The surface this binder covered lay toward the C-terminal end of an archaeal cysteine hydrolase. It took in a helix, the loop leading into it and a nearby strand, with aromatic rings set among lysines and arginines. The binder was a 78-residue miniprotein that met this patch mainly with its second and third helices. All structures and effects here are a model's predictions, plausible but never measured.

Target sequence: MTNVEFYGKNVNLDKTGIVLVDMQYSYLKEYSLKDVFFMREAQKDILQIAVDKNYPLGVLESIWDKRTDSELRDLINNVQRKKYFKKEKMDGFSNEKLYPWLKKMNLETLCFMGIHTNQCVLETAKSAKDYGFHIILARQLTKGIASSKNFFKSINWFRYNGVYTKNYKEIVELLNKK

Starting binder sequence: NKEPTPKERKEQGKKVIKAIKYALKEYAKELDEEDREDFGAIINLFFIDGISYQEFQDNVKVVLEESVGPNVPYSEVF

The two are predicted to dock like this:
């Protein structure tokens, strides 16, 4: 059992999983190639740790778009404990199989990655919080619609309802302690 | 509180630009490129999307608290 203090919270790394949200073609086109590149490279670092340290991975996909980005899929294929969940709504828990699977994996803490911070990621994280999961997010692991009025409010939501960091390398460091 | 008049909104716009310029100069060492892009988005939210002056201030505080810390003298920023 590996318990680590992280921003004043106790994190049990043996009960920690990763949720990747909507890294799909049409949604990614809303961002510059530079922004997608930097976010995706940060996400690859987290996925490689999931491969190396056997962290469970839930992959959310909107039914309205293509498959998860091919560079990410290449790494996801190597993750031992993974499952894809298709959703029709912003909230990933609208797929009724998501919660039972997270409980089957014995998870208490979810590290979110993907897009959009202030849409599907936010709505899914709110439901996760209501289910009793602890939430972790890093700025570099997600992108949002900054032209939307709720974007900065969503950052505050994560800060006050979970653990939010501007430096995703802290998440890399955390997850490597297992 | 009442909706601002057009004249009051114009004065708020001057304060918005002044506050952003102040923050960019005062906290240049703490702010990275992503923070500067965030300030650009906040400016657009005010001038294009019409958020209130209070919402503008709240959004700036999100950026500065994260990048500078909890002890920013906001009376000097705004």

At the outset, binder residues I42, L45, N59, V62 and V63 gathered around the target's F152, while acidic side chains paired with the target's K34, R139, K153, R159 and K166. Each variant was built from the best design so far, the incumbent, and compared with it. Every swap below was in the binder.

The first variant, S67V, replaced a serine on helix 3 that hydrogen-bonded to the target's K166. The swap was expected to hurt. The model could not place this binder reliably, so its contacts were unknown, though valine has no hydroxyl to offer a lysine. The starting design remained the incumbent.

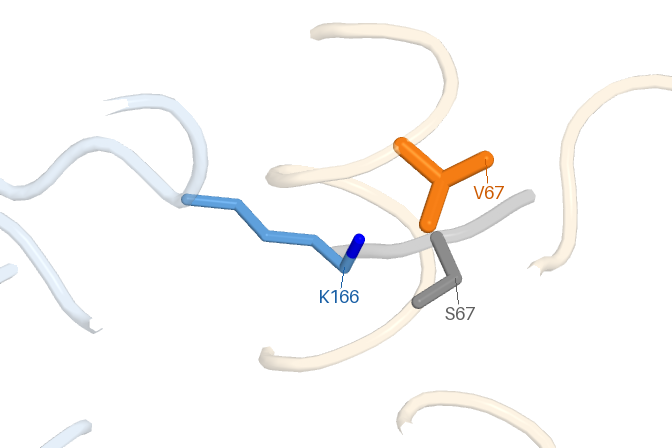
S67V beside the target's K166, with the old side chain in gray, the new one in orange and the target's residues in blue. Dashes in these pictures mark polar contacts in a single prediction; the description keeps to bonds found in a majority of the models.

E37Q neutralized a helix 2 glutamate that sat near a like charge, the target's D35. It was expected to make little difference and was not kept. Q37 formed no lasting contact with the target, which suggested that the repulsion had been minor.

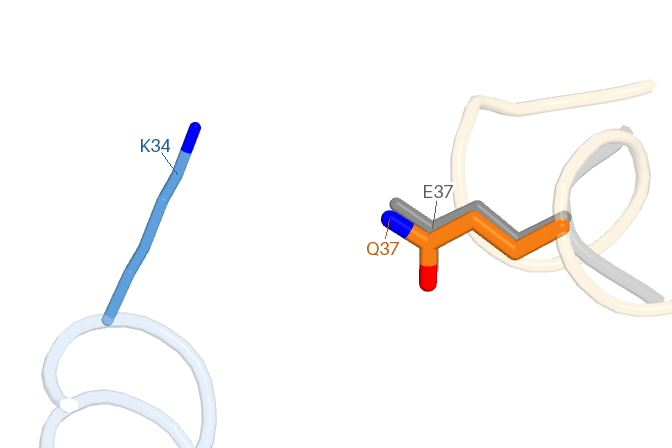
E37Q with the target's K34.

L45F and I51V came together. L45, on helix 2, had rested against the target's S147, K149 and F152, and I51, in the following loop, against K149. The pair was expected to hurt and was dropped. No dependable binding arrangement emerged, leaving it unclear whether the larger ring or the shorter loop residue was responsible.

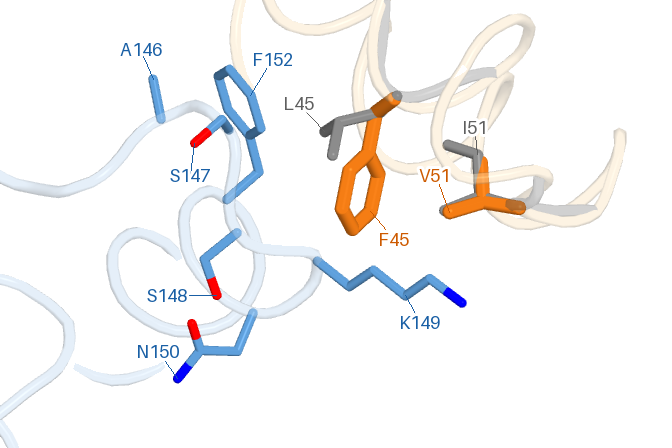
L45F and I51V, laid onto the earlier design's pose, with the target's A146 through N150 and F152.

E65P put proline into helix 3 in place of a glutamate salt-bridged to the target's R159. No real change was expected, and the incumbent stayed. P65 made no consistent contact and the binder shifted, losing its salt bridges from D32 and E55 while A41 reached the target's F152, L45 reached S148 and D58 hydrogen-bonded to Y160. These gains may have offset the losses.

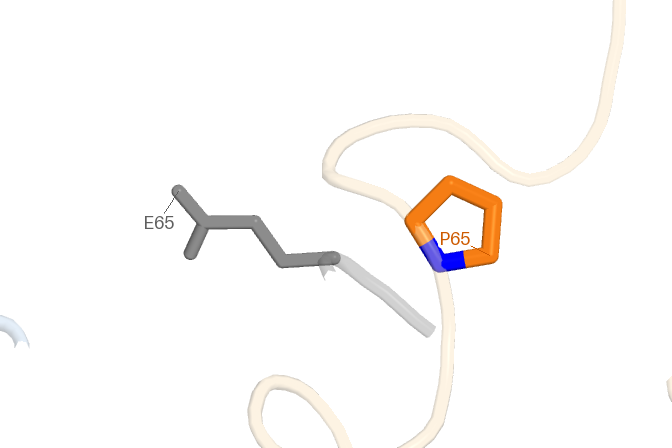
E65P, with the old binder laid onto the new pose and no target residue near enough to draw.

Next door, E66L removed a glutamate that formed a salt bridge with the target's R139, hydrogen-bonded to Y164 and lay against both Y164 and K166. This swap was expected to help greatly, and the variant became the incumbent. L66 nestled among R159, Y164 and K166. Arginine and lysine have long hydrocarbon stems, and with the tyrosine ring they probably formed a nonpolar niche better suited to leucine than to a partly buried carboxylate.

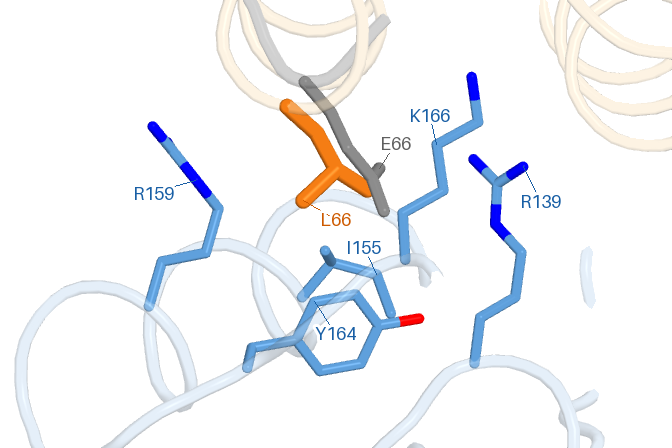
E66L among the target's R139, I155, R159, Y164 and K166.

One variant combined A41N, on helix 2, with E65D. In the incumbent, A41 touched the target's A146 and F152, and E65 paired with R159. Together the swaps were expected to help, and both were carried forward. N41 kept the alanine's partners, and D65 lay against R159 while preserving the salt bridge, although the binder's D35 lost one with R139. A closer fit at either position could have explained the gain, and neither swap was tried alone.

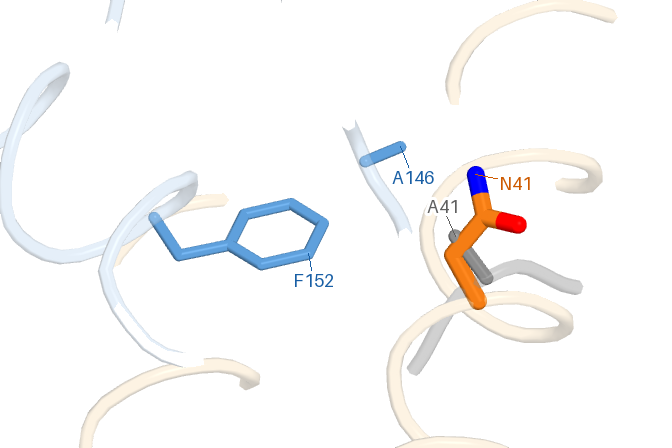
A41N next to the target's A146 and F152.

D49K reversed the charge of a helix 2 residue that had a backbone hydrogen bond with the target's K149. The reversal was expected to help, and K49 joined the incumbent. The hydrogen bond survived, and the lysine also settled against S147 and K149. Its long stem likely covered loop surface that aspartate could not reach, outweighing any repulsion between the lysines.

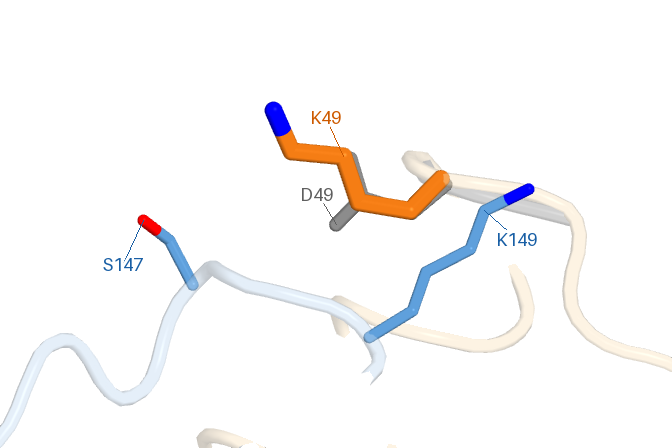
D49K alongside the target's S147 and K149.

L45M exchanged the leucine, by then touching the target's S147 and F152, for a flexible, unbranched side chain. It was expected to hurt badly and was rejected. M45 touched K149 and F152 but left S147. The binder's N41 came away from F152 as V62 met it, and K49 traded its snug contact with S147 for a hydrogen bond to that residue's backbone. Leucine's shape, beyond its hydrophobicity, appeared to matter.

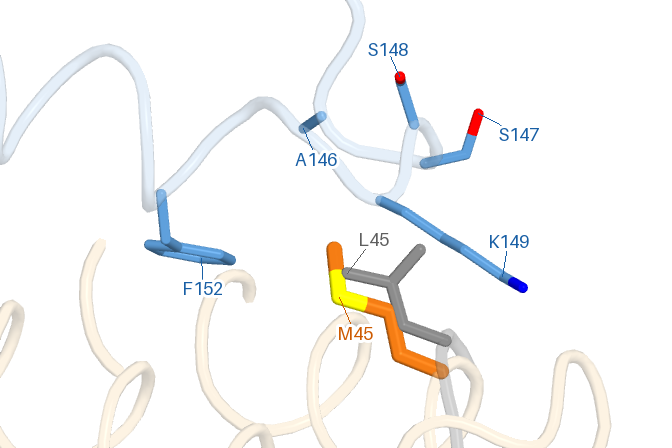
L45M with the target's A146 through K149 and F152.

In E55M, helix 3 gave up the glutamate that paired with the target's K153. Methionine here was expected to hurt, so E55 stayed. M55 only grazed K149, and new salt bridges from the binder's D32 and D35 to R139 did not compensate. This position seemed to offer a charge partner but little nonpolar surface to cover.

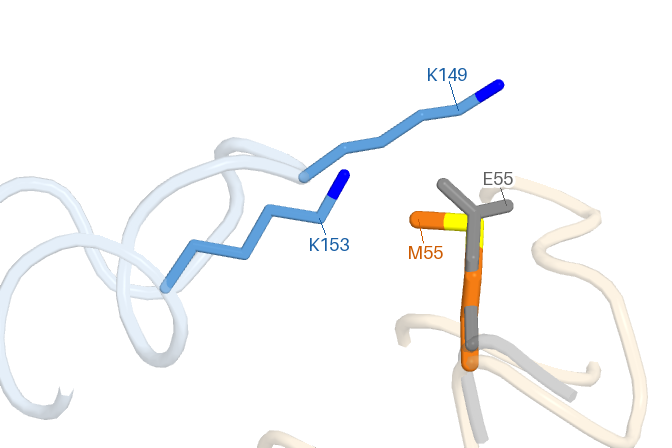
E55M near the target's K149 and K153.

D32T was joined with L45K, altering a loop aspartate salt-bridged to the target's K166 and the leucine against S147 and F152. The combination was expected to hurt severely, and neither swap was kept. The model found no trustworthy placement for the binder. Both a lost ion pair and a charge beside the phenylalanine were plausible causes, and their effects could not be separated.

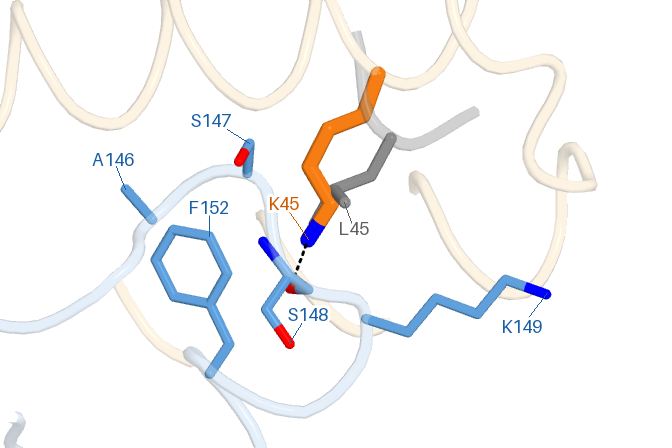
L45K with the target's A146 through K149 and F152.

L66I moved the branch point of the side chain lying among the target's R159, Y164 and K166. It was expected neither to help nor to hurt, and leucine was retained. I66 kept the same partners, though the neighboring D65 lay less closely against R159. The niche apparently accepted either aliphatic shape at this size.

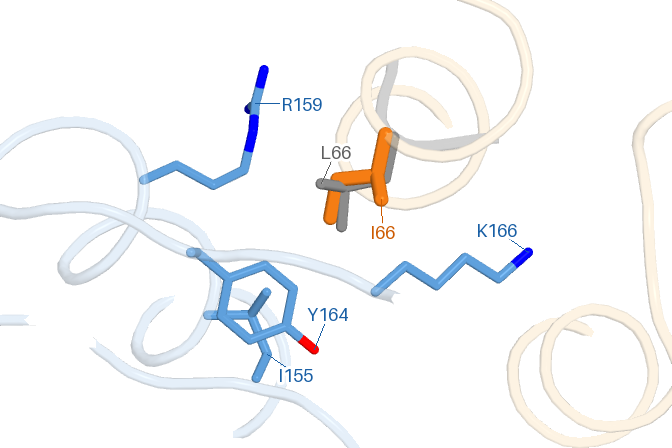
L66I among the target's I155, R159, Y164 and K166.

S67D put a negative charge on the position that hydrogen-bonded to the target's K166. The swap was expected to hurt a great deal and was discarded. Despite the lysine's opposite charge, D67 held no stable contact, and the binder's D32 lost K166 as well, while its D35 gained R139. As with valine, the serine's hydrogen bond may have been hard to replace, perhaps because it required a small, neutral side chain.

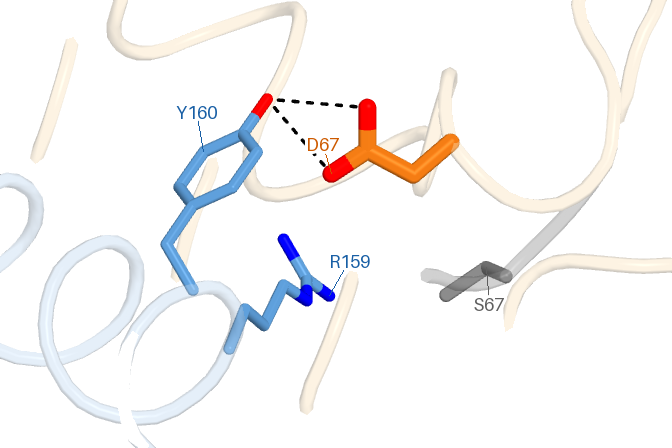
S67D, with the old binder laid onto the new pose and the target's R159 and Y160 drawn.

D65N and L66F changed adjacent residues, the aspartate paired with the target's R159 and the leucine among R159, Y164 and K166. This variant was expected to hurt, leaving the incumbent in place. N65 lost the salt bridge and only brushed R159. F66 kept the leucine's partners and extended to R139 and T165, and the binder's D32, D35 and V62 also gained contacts. The wider contact brought no net benefit, possibly because of the missing charge or an oversized ring.

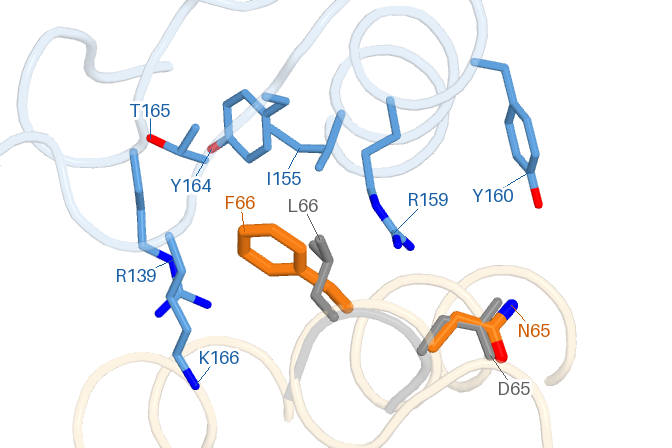
L66F and D65N with the target's R139, I155, R159, Y160 and Y164 through K166.

L45M returned with D65V, replacing the leucine against the target's S147 and F152 and the aspartate paired with R159. The two were expected to hurt heavily and were set aside. V65 still touched R159 but could form no salt bridge. M45 again traded S147 for K149, with the same losses at the binder's N41 and K49. Since methionine alone had caused a large setback, little could be concluded about the valine.

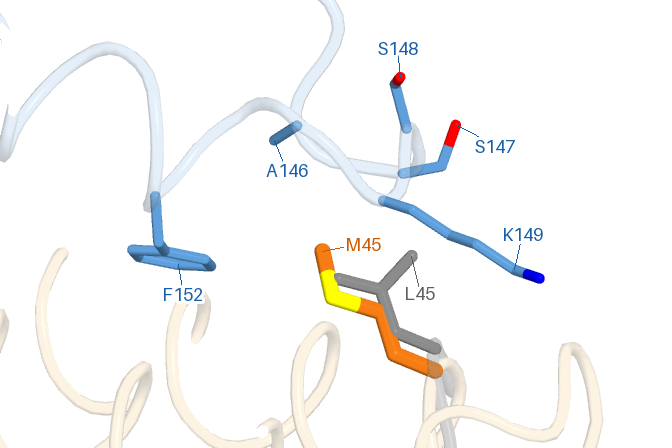
L45M, from the variant that also carried D65V, with the target's A146 through K149 and F152.

N59Q added a methylene to a helix 3 asparagine that lay against the target's F152. Small as it was, the swap was expected to hurt sharply, and it was not adopted. Q59 still touched F152, but the binder's N41 no longer did, and its D35 picked up R139. The longer side chain may have disturbed the fit around the ring, although the contacts hardly explained so large an effect.

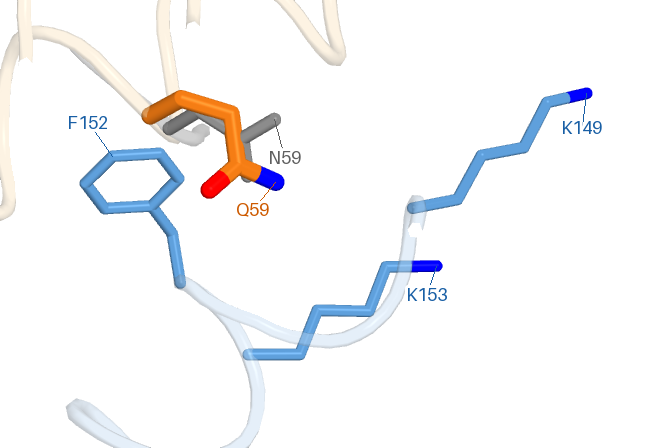
N59Q with the target's K149, F152 and K153.

K49L and N59V made two positions nonpolar. K49 had lain along the target's S147 and K149, with a backbone hydrogen bond to the latter, and N59 against F152. The pair was expected to hurt greatly, and the incumbent stood. L49 merely skimmed S147, while V59 stayed on F152. Despite some gains elsewhere, the binder's N41 left F152, E55 lost K153 and D65 loosened against R159. Either swap might have unsettled the interface.

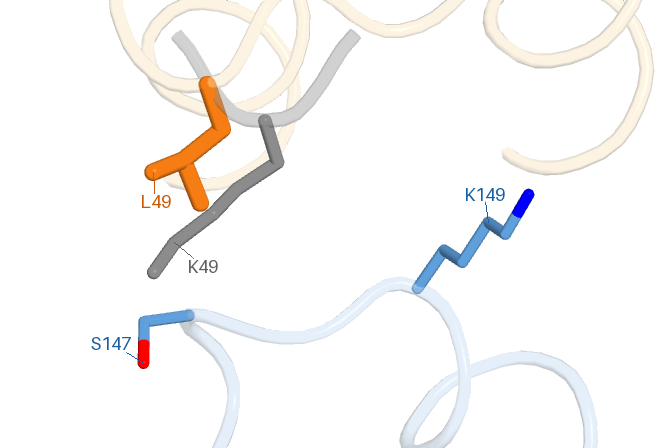
K49L beside the target's S147 and K149.

L45T placed a smaller, polar residue where leucine met the target's S147 and F152. Threonine was expected to hurt considerably and was not carried forward. T45 made only glancing contact with A146, S147 and S148 and no longer reached F152. The binder's N41 also lost F152, and K49 lost S147. Threonine was probably too short to fill the space between loop and ring, again pointing to a need for leucine's shape.

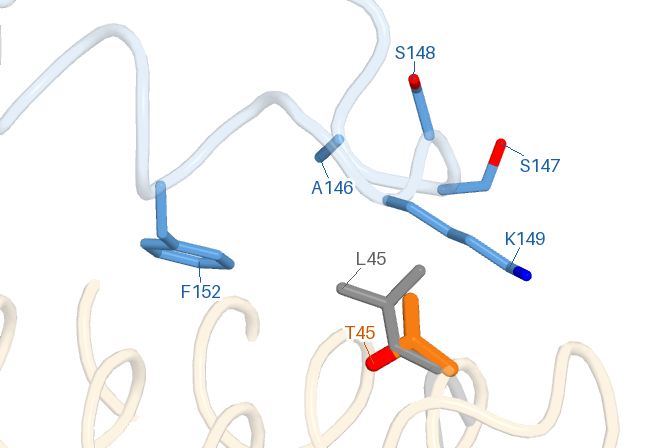
L45T with the target's A146 through K149 and F152.

L66K brought a positive charge to the position among the target's R159, Y164 and K166. It was expected to hurt badly, so leucine stayed. K66 touched Y164 and K166 but not R159, and the binder's D65 lost R159 entirely. New links from D32, E34 and D35 to R139 did not make up for this. Repulsion from the surrounding basic residues was a likely cause, and the result fitted the earlier preference for leucine over glutamate.

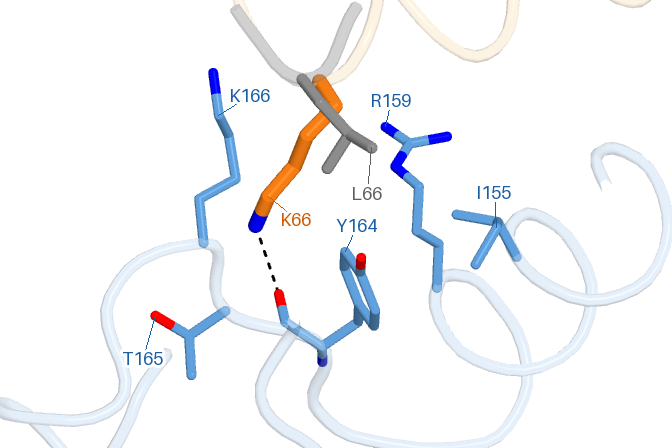
L66K among the target's I155, R159 and Y164 through K166.

The best design overall carried A41N, D49K, E65D and E66L. Its predicted binding was far better than that of the starting design, and its interface was modelled with confidence.

Final binder sequence: NKEPTPKERKEQGKKVIKAIKYALKEYAKELDEEDREDFGNIINLFFIKGISYQEFQDNVKVVLDLSVGPNVPYSEVF

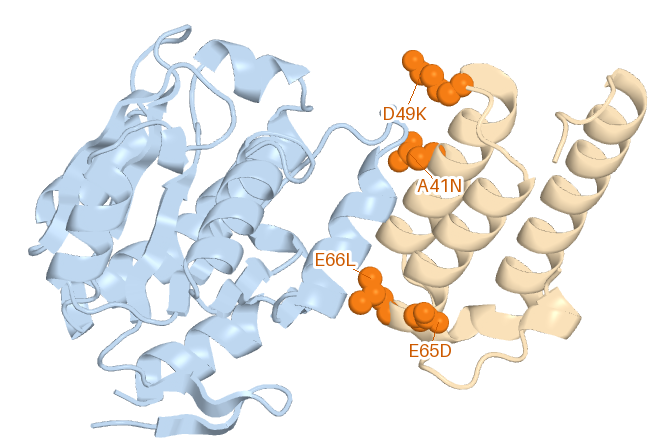
The final complex, with the target in pale blue, the binder in pale orange and the side chains that differ from the start as orange spheres.

For this target, the predictions favored a close fit around F152, supplied by binder residues D38, N41, I42, L45, N59 and V63. Position 45 did best as leucine: methionine and threonine each cost a great deal, and variants containing phenylalanine or lysine there also lost ground. Position 59 did best as asparagine, with even glutamine poorly tolerated. The other nonpolar site, formed by the target's R159, Y164 and K166, favored leucine or isoleucine at binder position 66 over a charge of either sign, and gave the largest gain.

Around these sites, the predictions favored lysine at binder position 49 along the target's S147 and K149, glutamate at 55 for K153, and serine at 67 for K166. Aspartate at 65 suited R159, although its benefit was seen only together with N41, and an earlier proline there had been neutral. The binder's D32, E34, D35 and D38 paired with the target's R139 or K166 but were never varied alone. The things to avoid were reshaping the side chains at 45 and 59, putting a charge at 66, giving up the serine at 67, and assuming that an extra acid or salt bridge would improve predicted binding simply because the surface was basic.